# Mutating an antibody Fv against an Immunity protein 35 domain

The target is an Immunity protein 35 domain-containing protein from Gammaproteobacteria, possibly just one domain of it: MSMNLVEAEKIVLSELAKPSISNGIEVGLLTDETIEKDWGWVFFYQSIDFIKSGDFLDMLGGNAPIMINKRTGELIHTGTAYEVNYYIKEYEGSL

The starting Fv is: VH: QVQLVQSGAEVKKPGASVKVSCKAFGYSFTNRLIHWVRQAPGQGLEWVGWIDPLTGRTNYAQKFQGRVTMTRDTSISTAYMELSRLRSDDTAVYYCARLDTDLKVMDIWGQGTMVTVSS VL: DIQMTQSPSSVSASVGDRVTIACRASESVNNYFNWYQQRPGKAPQLLIYAISNLYSGVPSRFSGSGSGTDFTLTINSLQPEDFATYYCQQTSKGKPTFGGGTKLEIK

Backbone model:
């Protein structure tokens, strides 16, 4: 059986807790924006401070979406140079 | 490459509304805020507000609260600013600008949309 | 809200001159202090970010300096394409605010 959404969210939050990813800034998932695919999910995230404050001065940059393959558990970092759909299509082409 | 392209000039009567579009090219539209800034003829730059294209969250300058509505359509990478109950002192060029999140600067600007409000 | 006061409001200069434009904030700002150039009929363009860093493609004749409440933009050896209006901006606190602009005209 494939992993469920809750399991995938835990994996992404664990990855985001690494200092090299968040630079020590506490982050949260933007769960309303999560994209579901038949192969998994695309997760968006932002600093907890911005989520609470709505002040753009609290925004985390370089926060490229993270994808999870629900069958393999593979975690894929995307980028911010292209639209998110570019990264999704690139990954799907590799499947 | 990276650019913001705005809709064409508008001429409106007092009391009308105007909706300006701002289409993004060459970057992840949902990853950066879009700010709106206006400039009356011969005057300086005045901040109107911003929209987060990912969530649709907005923040407006107090002066425009209740008259401005910012929206977006992520399927066509386009942001919108609508200003209602227009009056003559709303005559201005309206710019959209992308925020560089880390540097806190407006690094890419649209070409501007002239909105003229005349009786 | 932080008010930004630019001086002078306009300046006339010749090609080759050195020009200095001042901007004063109503309260201390951190390093999120920027300069924009607006050529006639065009949108503003980012010139300097974080007080003194030149944006990509900006010639080295431009420089920024300052701290706290007092900031300057300096143009060494003025060129014909530098005739424009210059705006300071803070993004340190609250809502973004711009200075009133300084129009640089050819003498």
């Amino acid at each position: 059986m494939s992993m469920n959404l809750v399991e995938a969210e835990k994996i992404v939050l664990s990855e985001l807790a690494k200092p090299s990813i968040s630079n020590g800034i506490e982050v949260g998932l933007l769960t309303d924006e999560t994209i579901e695919k038949d192969w998994g999910w695309v997760f968006f995230y932002q600093s907890i401070d911005f989520i609470k404050s709505g002040d753009f001065l609290d925004m985390l940059g370089g926060n490229a979406p993270i994808m999870i393959n629900k069958r393999t558990g593979e975690l894929i970092h995307t980028g911010t140079a292209y639209e998110v759909n570019y990264y999704i299509k690139e990954y799907e082409g590799s499947l | 490459q990276v650019q913001l392209v705005q809709s064409g000039a508008e001429v409106k009567k007092p009391g009308a509304s105007v909706k300006v579009s701002c289409k993004a090219f060459g970057y992840s539209f949902t990853n950066r805020l879009i700010h709106w800034v206006r400039q009356a003829p011969g005057q300086g730059l005045e901040w109107v507000g911003w929209i987060d294209p990912l969530t649709g969250r907005t923040n407006y300058a107090q002066k425009f609260q209740g008259r401005v509505t910012m929206t977006r359509d992520t399927s066509i990478s386009t942001a919108y600013m609508e200003l209602s109950r227009l009056r003559s002192d709303d005559t201005a060029v309206y710019y959209c600008a992308r925020l560089d999140t880390d540097l806190k600067v407006m690094d890419i600007w649209g070409q501007g949309t002239m909105v003229t409000v005349s009786s | 809200d932080i008010q930004m006061t630019q001086s002078p409001s306009s300046v006339s200069a010749s090609v080759g001159d050195r020009v200095t434009i001042a901007c004063r904030a109503s309260e201390s700002v951190n390093n999120y202090f920027n300069w924009y150039q607006q050529r006639p009929g065009k949108a503003p363009q980012l010139l300097i970010y974080a007080i003194s860093n030149l944006y990509s493609g900006v010639p080295s004749r431009f420089s920024g300096s300052g701290s706290g409440t007092d900031f300057t933009l300096t143009i060494n050896s003025l060129q014909p394409e530098d005739f424009a209006t210059y705006y300071c901006q803070q993004t340190s606190k609250g809502k973004p605010t711009f200075g009133g602009g300084t129009k640089l005209e050819i003498k």

Numbering runs sequentially along each chain, and antibody residues are marked VH or VL. The site centres on a hydrophobic patch formed by target Phe56, Leu57 and Met59. In the starting design, VH Leu33, Trp50 and Leu99 surround target Phe56 together with VL Thr91 and Pro96. CDR-H2 also covers target Glu33, Phe44, Phe50 and Ile51, while CDR-H1 meets the target loop running from Thr80 to Glu83.

Every structure here is a prediction, and every effect on binding is computed from those structures rather than measured. Each variant is made from, and compared with, the best design so far, called the template.

## Variant 1

With VH Ser28Thr/Arg32Met and VL Val29Leu, predicted affinity falls. In the template, VH Ser28 in CDR-H1 only grazes target residues Thr80 to Val84, and the other two positions have no consistent contact. The variant cannot be placed reliably, so the contacts leave the loss unexplained.

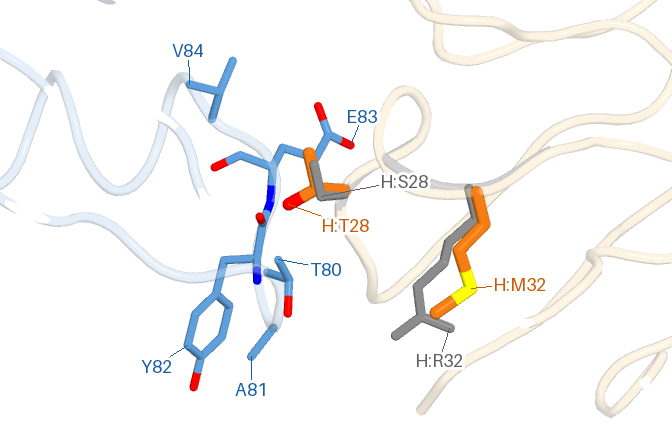
VH Ser28Thr/Arg32Met overlaid on the template's pose near target Thr80 to Val84, with old side chains gray, new ones orange and target residues blue. Here and below, any dashes link polar atoms that lie close in one sampled model; only those that persist from model to model count as bonds in the text.

## Variant 2

VH Phe29Tyr/Arg32Met/Pro53Leu is less likely to bind, by the model. Only VH Phe29 reaches the target beforehand, brushing Glu83, and the new binding geometry is uncertain. Losing a proline could loosen CDR-H2, but its effect cannot be separated from the CDR-H1 changes.

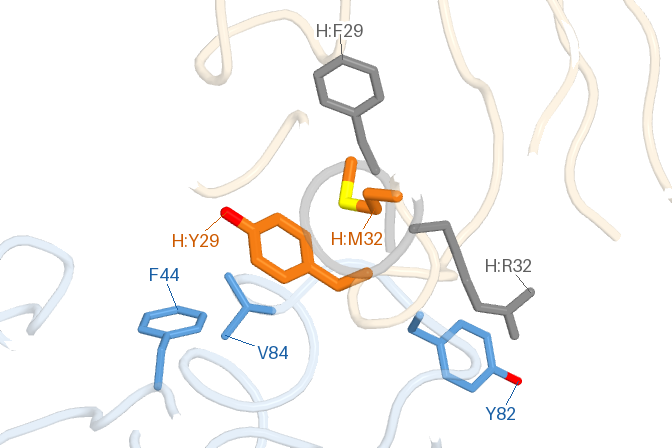
VH Phe29Tyr/Arg32Met superimposed on the template near target Phe44, Tyr82 and Val84.

## Variant 3

VH Asn31Ile/Leu54Gly/Arg57His is predicted to be damaging. All three replace contact residues: VH Asn31 rests on target Thr80, VH Leu54 covers target Glu33 and Phe44, and VH Arg57 hydrogen-bonds to the backbone of target Phe50 and Ile51. No dependable complex emerges. Plausibly, glycine gives up hydrophobic packing and histidine lacks arginine's reach.

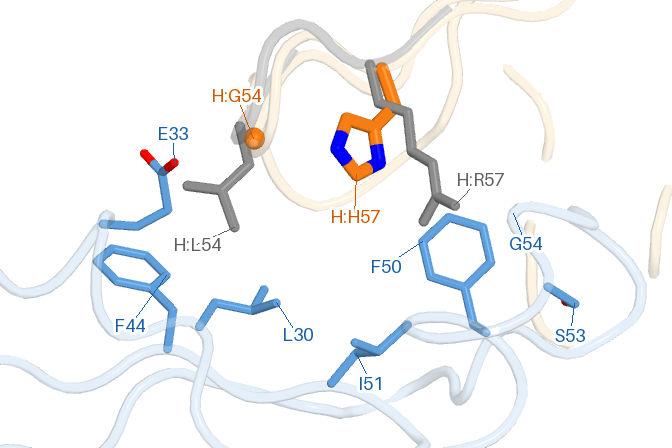
VH Leu54Gly/Arg57His in the template's pose, with target Glu33, Phe44, Phe50 and Ile51.

## Variant 4

Combining VH Thr55Ala/Asp102His with VL Gly94Leu lowers predicted affinity. VH Thr55 normally sits against target Glu33, VH Asp102 skims target Gly61 and Gly62, and VL Gly94 borders target Phe56 and Leu57. Lost packing or added bulk could be responsible, though the variant's placement is too uncertain to tell.

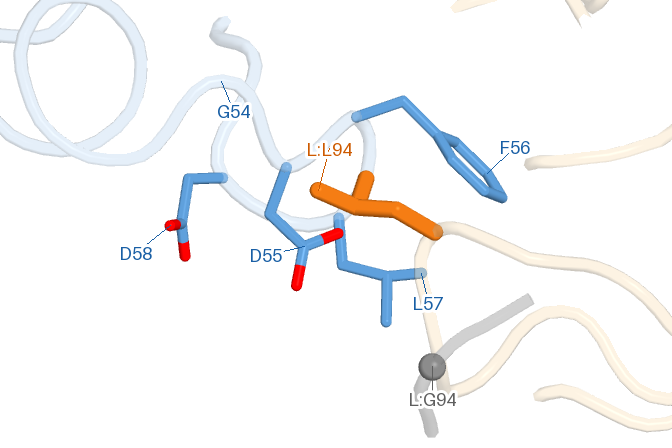
VL Gly94Leu overlaid on the template beside target Gly54 to Asp58.

## Variant 5

With VH Phe29Tyr and VL Ser92Asp/Lys95Gly, predicted affinity rises sharply. Where VH Phe29 only brushes target Glu83, VH Tyr29 hydrogen-bonds to it through its own backbone, and the bond from framework VH Ser77 to that glutamate disappears. VH Ser28 gains a hydrogen bond to the backbone of target Tyr82, and VL Tyr32 now lies against target Leu57.

In CDR-L3, VL position 92 still only grazes target Leu57, and VL position 95 still has no lasting contact. Since the new interactions use backbone or unchanged residues, the gain may come from the loops settling differently. No single mutation can take the credit, and all three enter the template.

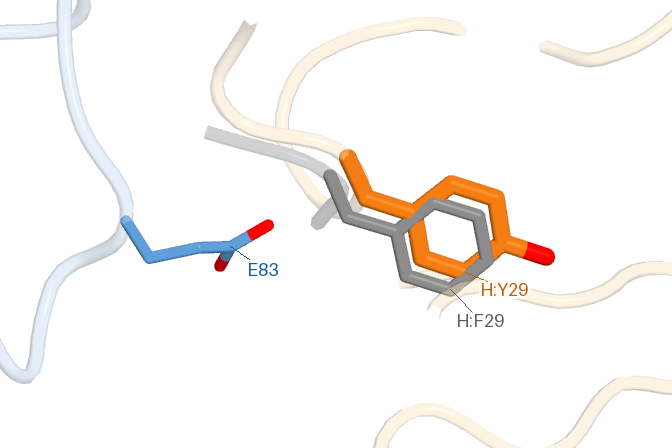
VH Phe29Tyr beside target Glu83.

## Variant 6

VH Asp102Arg, in CDR-H3, makes binding much less likely, by the model. The aspartate makes only glancing contact with target Gly61, and the arginine variant has no trustworthy pose. So faint a contact does not explain the loss, although the longer, oppositely charged side chain might disturb the loop.

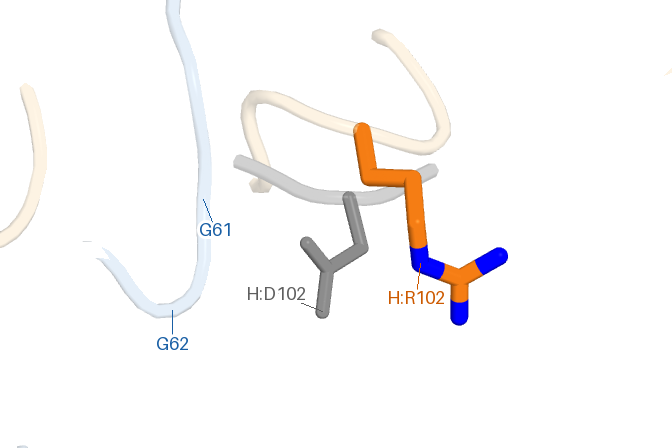
VH Asp102Arg placed in the template's pose near target Gly61 and Gly62.

## Variant 7

VH Pro53Met with VL Val29Leu/Thr91Asn is predicted to be severely damaging. Of the original residues, only VL Thr91 has a steady contact, against target Phe56. A polar amide may suit that ring poorly, but the complex is unresolved, and the other mutations could reshape CDR-H2 or CDR-L1.

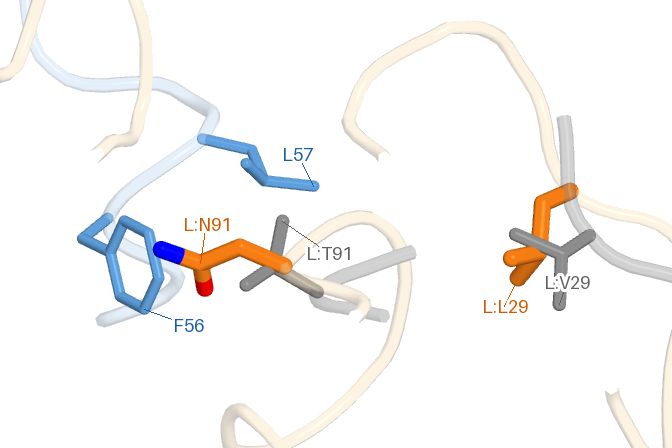
VL Val29Leu/Thr91Asn superimposed on the template, with target Phe56 and Leu57.

## Variant 8

Predicted affinity falls steeply with VH Thr55Ile. The CDR-H2 threonine lies against target Glu33, whereas the variant finds no convincing placement. Isoleucine keeps the branching but replaces the hydroxyl with a larger nonpolar group, probably a poor neighbour for a carboxylate.

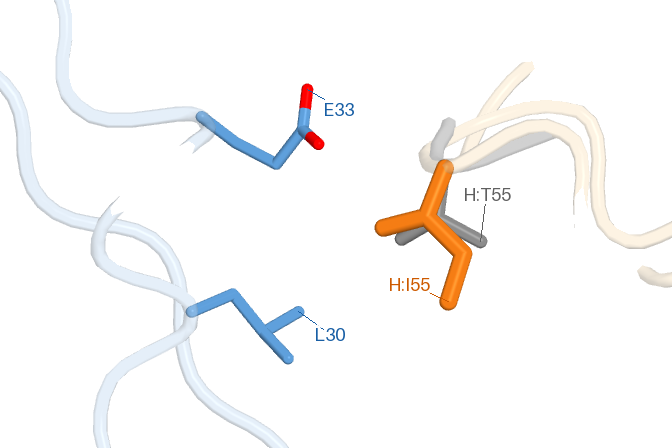
VH Thr55Ile overlaid on the template near target Leu30 and Glu33.

## Variant 9

VL Thr91Ser is predicted to be advantageous. Both residues contact target Phe56 from CDR-L3, so the gain involves no new partner. Serine keeps the hydroxyl and drops a methyl group, which may give the ring a more comfortable fit. This mutation joins the template.

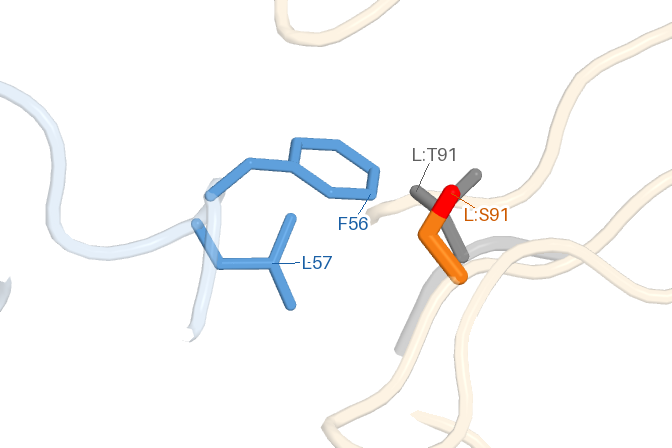
VL Thr91Ser next to target Phe56 and Leu57.

## Variant 10

VH Tyr29Phe/Asp107Thr with VL Ser91Asp is far less likely to bind, by the model. In the template, the VH Tyr29 backbone bonds to target Glu83, VL Ser91 meets target Phe56, and VH Asp107 has no stable contact. Burying a charge beside the ring is a plausible cost. With three changes and no reliable structure, however, this does not isolate the value of either the serine or the tyrosine.

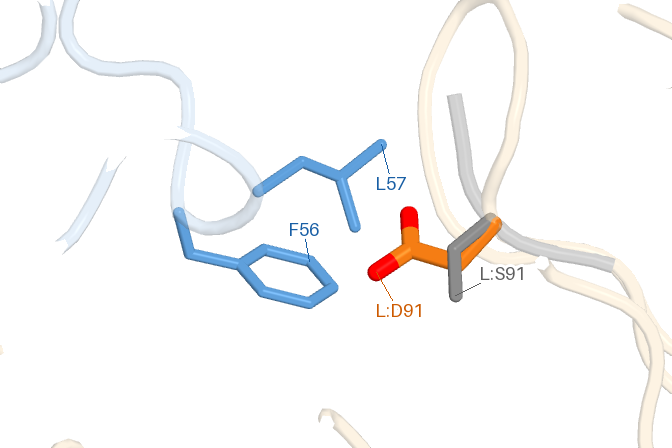
VL Ser91Asp in the template's pose beside target Phe56 and Leu57.

## Variant 11

VL Lys93Asn is predicted to be tolerated, with essentially no change. The lysine has no persistent target contact, and the asparagine only just reaches target Asp55, which suggests a peripheral CDR-L3 position. The template keeps lysine.

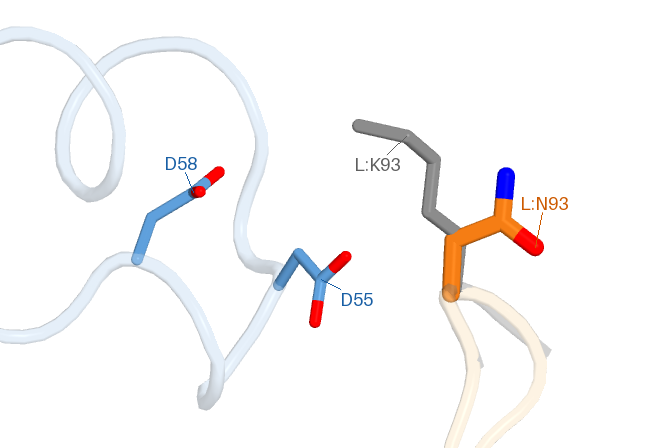
VL Lys93Asn near target Asp55 and Asp58.

## Variant 12

VH Asn59Arg leaves predicted affinity about level. The CDR-H2 asparagine skims target Gly54, while arginine presses against it and hydrogen-bonds to the backbone of target Ser53 and Gly54. The cost of ordering and desolvating a long, charged side chain may cancel those gains. The mutation is not carried forward.

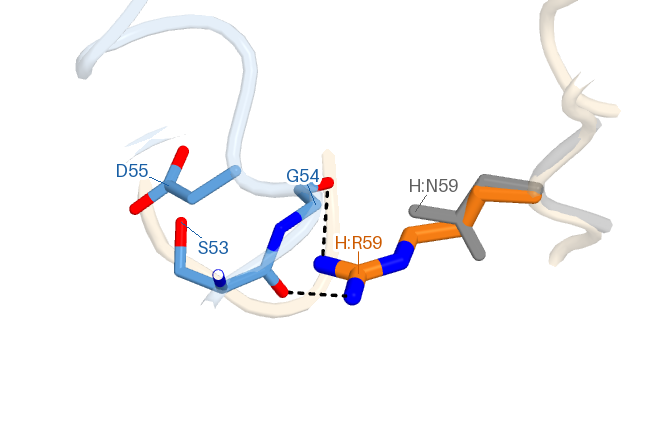
VH Asn59Arg with target Ser53, Gly54 and Asp55.

## Variant 13

On its own, VH Thr55Ala is predicted to be strongly damaging. Threonine's packing against target Glu33 dwindles to a marginal touch with alanine. Taken with the isoleucine result, this suggests that the position needs threonine's size, its hydroxyl or both.

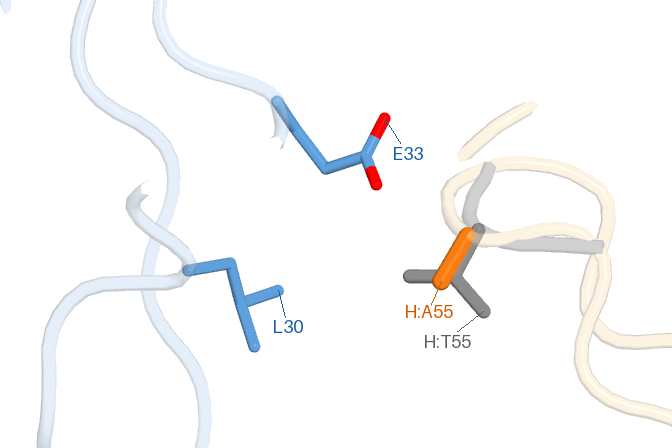
VH Thr55Ala beside target Leu30 and Glu33.

## Variant 14

VH Asn59Thr/Asp102Thr with VL Asn30Phe brings a large fall in predicted affinity. VH Asn59 and Asp102 lightly touch target Gly54 and Gly61, respectively, and VL Asn30 has no regular partner. The new arrangement is uncertain, and these contacts offer no explanation. Losing VH Asp102 is a suspect, given variant 6, but is not isolated here.

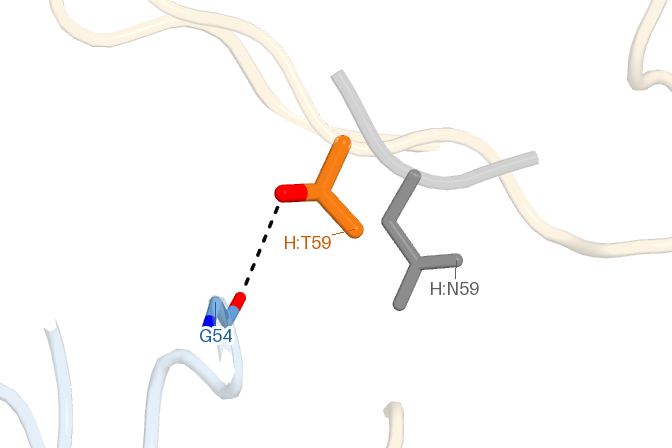
VH Asn59Thr superimposed on the template near target Gly54.

## Variant 15

By the model, VH Tyr27Trp/Ser28Leu/Lys104Arg is much less likely to bind. VH Tyr27 grazes target Ala81 and Glu83, while VH Ser28 nestles against target Thr80 and Tyr82 and bonds to the latter's backbone. In CDR-H3, VH Lys104 lies along target Leu57 and bonds to the backbone of target Met59. All three replacements are bulkier, and leucine has no hydroxyl, so crowding or lost hydrogen bonding is plausible, though no clear pose confirms it.

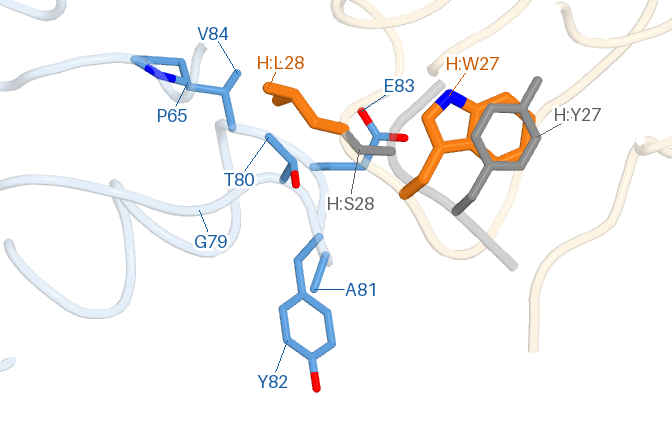
VH Tyr27Trp/Ser28Leu overlaid on the template, with target Pro65 and Gly79 to Val84.

## Variant 16

VH Arg57Phe/Lys104Arg with VL Asn30Ile lowers predicted affinity greatly. A phenylalanine side chain cannot reproduce the hydrogen bonds from VH Arg57 to the backbone of target Phe50 and Ile51. Replacing VH Lys104 may also disturb its contacts with target Leu57 and Met59, while VL Asn30 has no steady contact to lose. The variant's binding mode is unclear, so the blame cannot be divided.

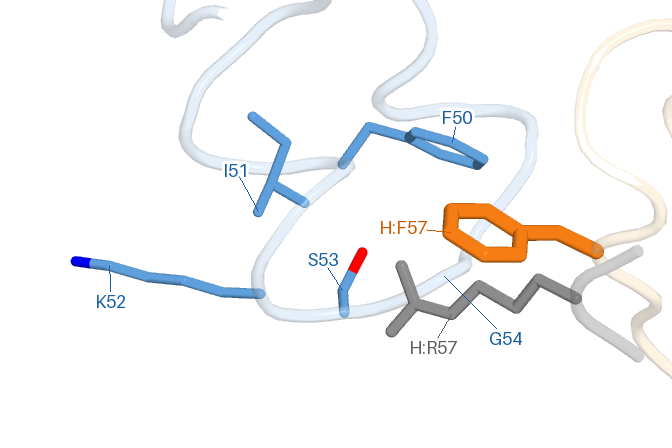
VH Arg57Phe in the template's pose beside target Phe50 to Gly54.

## Variant 17

With VH Leu54Met, predicted affinity falls. Leucine rests on target Phe44, and methionine keeps that contact while also reaching target Leu30. The branched, less flexible leucine may simply fit this surface better despite its shorter reach. The template keeps leucine.

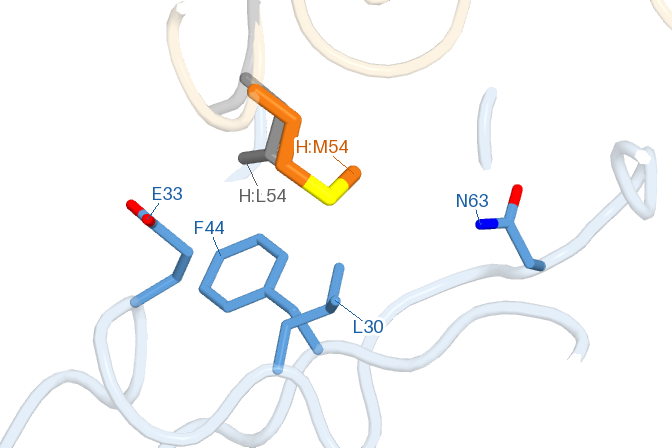
VH Leu54Met among target Leu30, Glu33, Phe44 and Asn63.

## The best design and what the target wants

The best design is variant 9, which carries VH Phe29Tyr and VL Thr91Ser/Ser92Asp/Lys95Gly: VH: QVQLVQSGAEVKKPGASVKVSCKAFGYSYTNRLIHWVRQAPGQGLEWVGWIDPLTGRTNYAQKFQGRVTMTRDTSISTAYMELSRLRSDDTAVYYCARLDTDLKVMDIWGQGTMVTVSS VL: DIQMTQSPSSVSASVGDRVTIACRASESVNNYFNWYQQRPGKAPQLLIYAISNLYSGVPSRFSGSGSGTDFTLTINSLQPEDFATYYCQQSDKGGPTFGGGTKLEIK

Its interface is modelled with confidence, and its predicted binding is far better than that of the starting Fv.

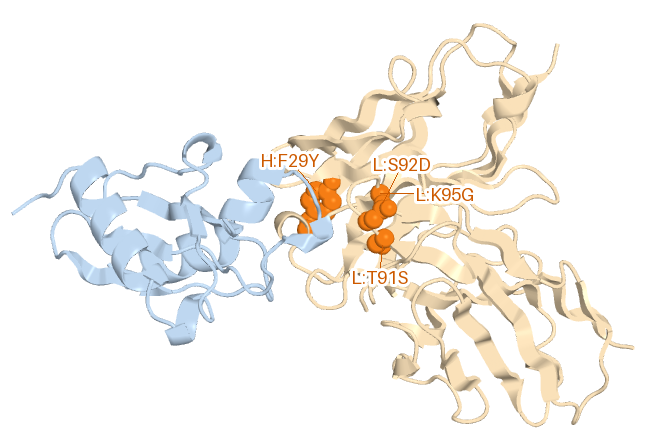
The whole final complex, with the target pale blue, the Fv pale orange and side chains that differ from the start as orange spheres.

The predictions favor a largely hydrophobic pocket around target Phe56, built from VH Leu33, His35 and Leu99 with VL Ser91 and Pro96. A small, neutral side chain does best at VL position 91. Beside the pocket, VL Tyr32 and VH Lys104 cover target Leu57, and VH Thr101 meets target Met59 and Gly61.

In CDR-H2, the favored design has aromatic VH Trp50 on target Phe50, branched VH Leu54 on target Phe44, and small, polar VH Thr55 against target Glu33. Hydrogen bonds to the target backbone come from VH Ser28, Arg57 and Lys104, although these residues are only ever mutated alongside others. CDR-H1 also holds target Thr80 through VH Asn31, and target Glu83 through the backbone of VH Tyr29.

The predictions support keeping VH Tyr29 with VL Asp92 and Gly95, since their benefit is seen only as a set. They argue against alanine or isoleucine at VH position 55, methionine at VH position 54 and arginine at VH position 102, and less certainly against asparagine or aspartate at VL position 91. Extra contacts alone do not raise predicted affinity here, so a close fit around target Phe56 and preserved backbone hydrogen bonds look like the better priorities.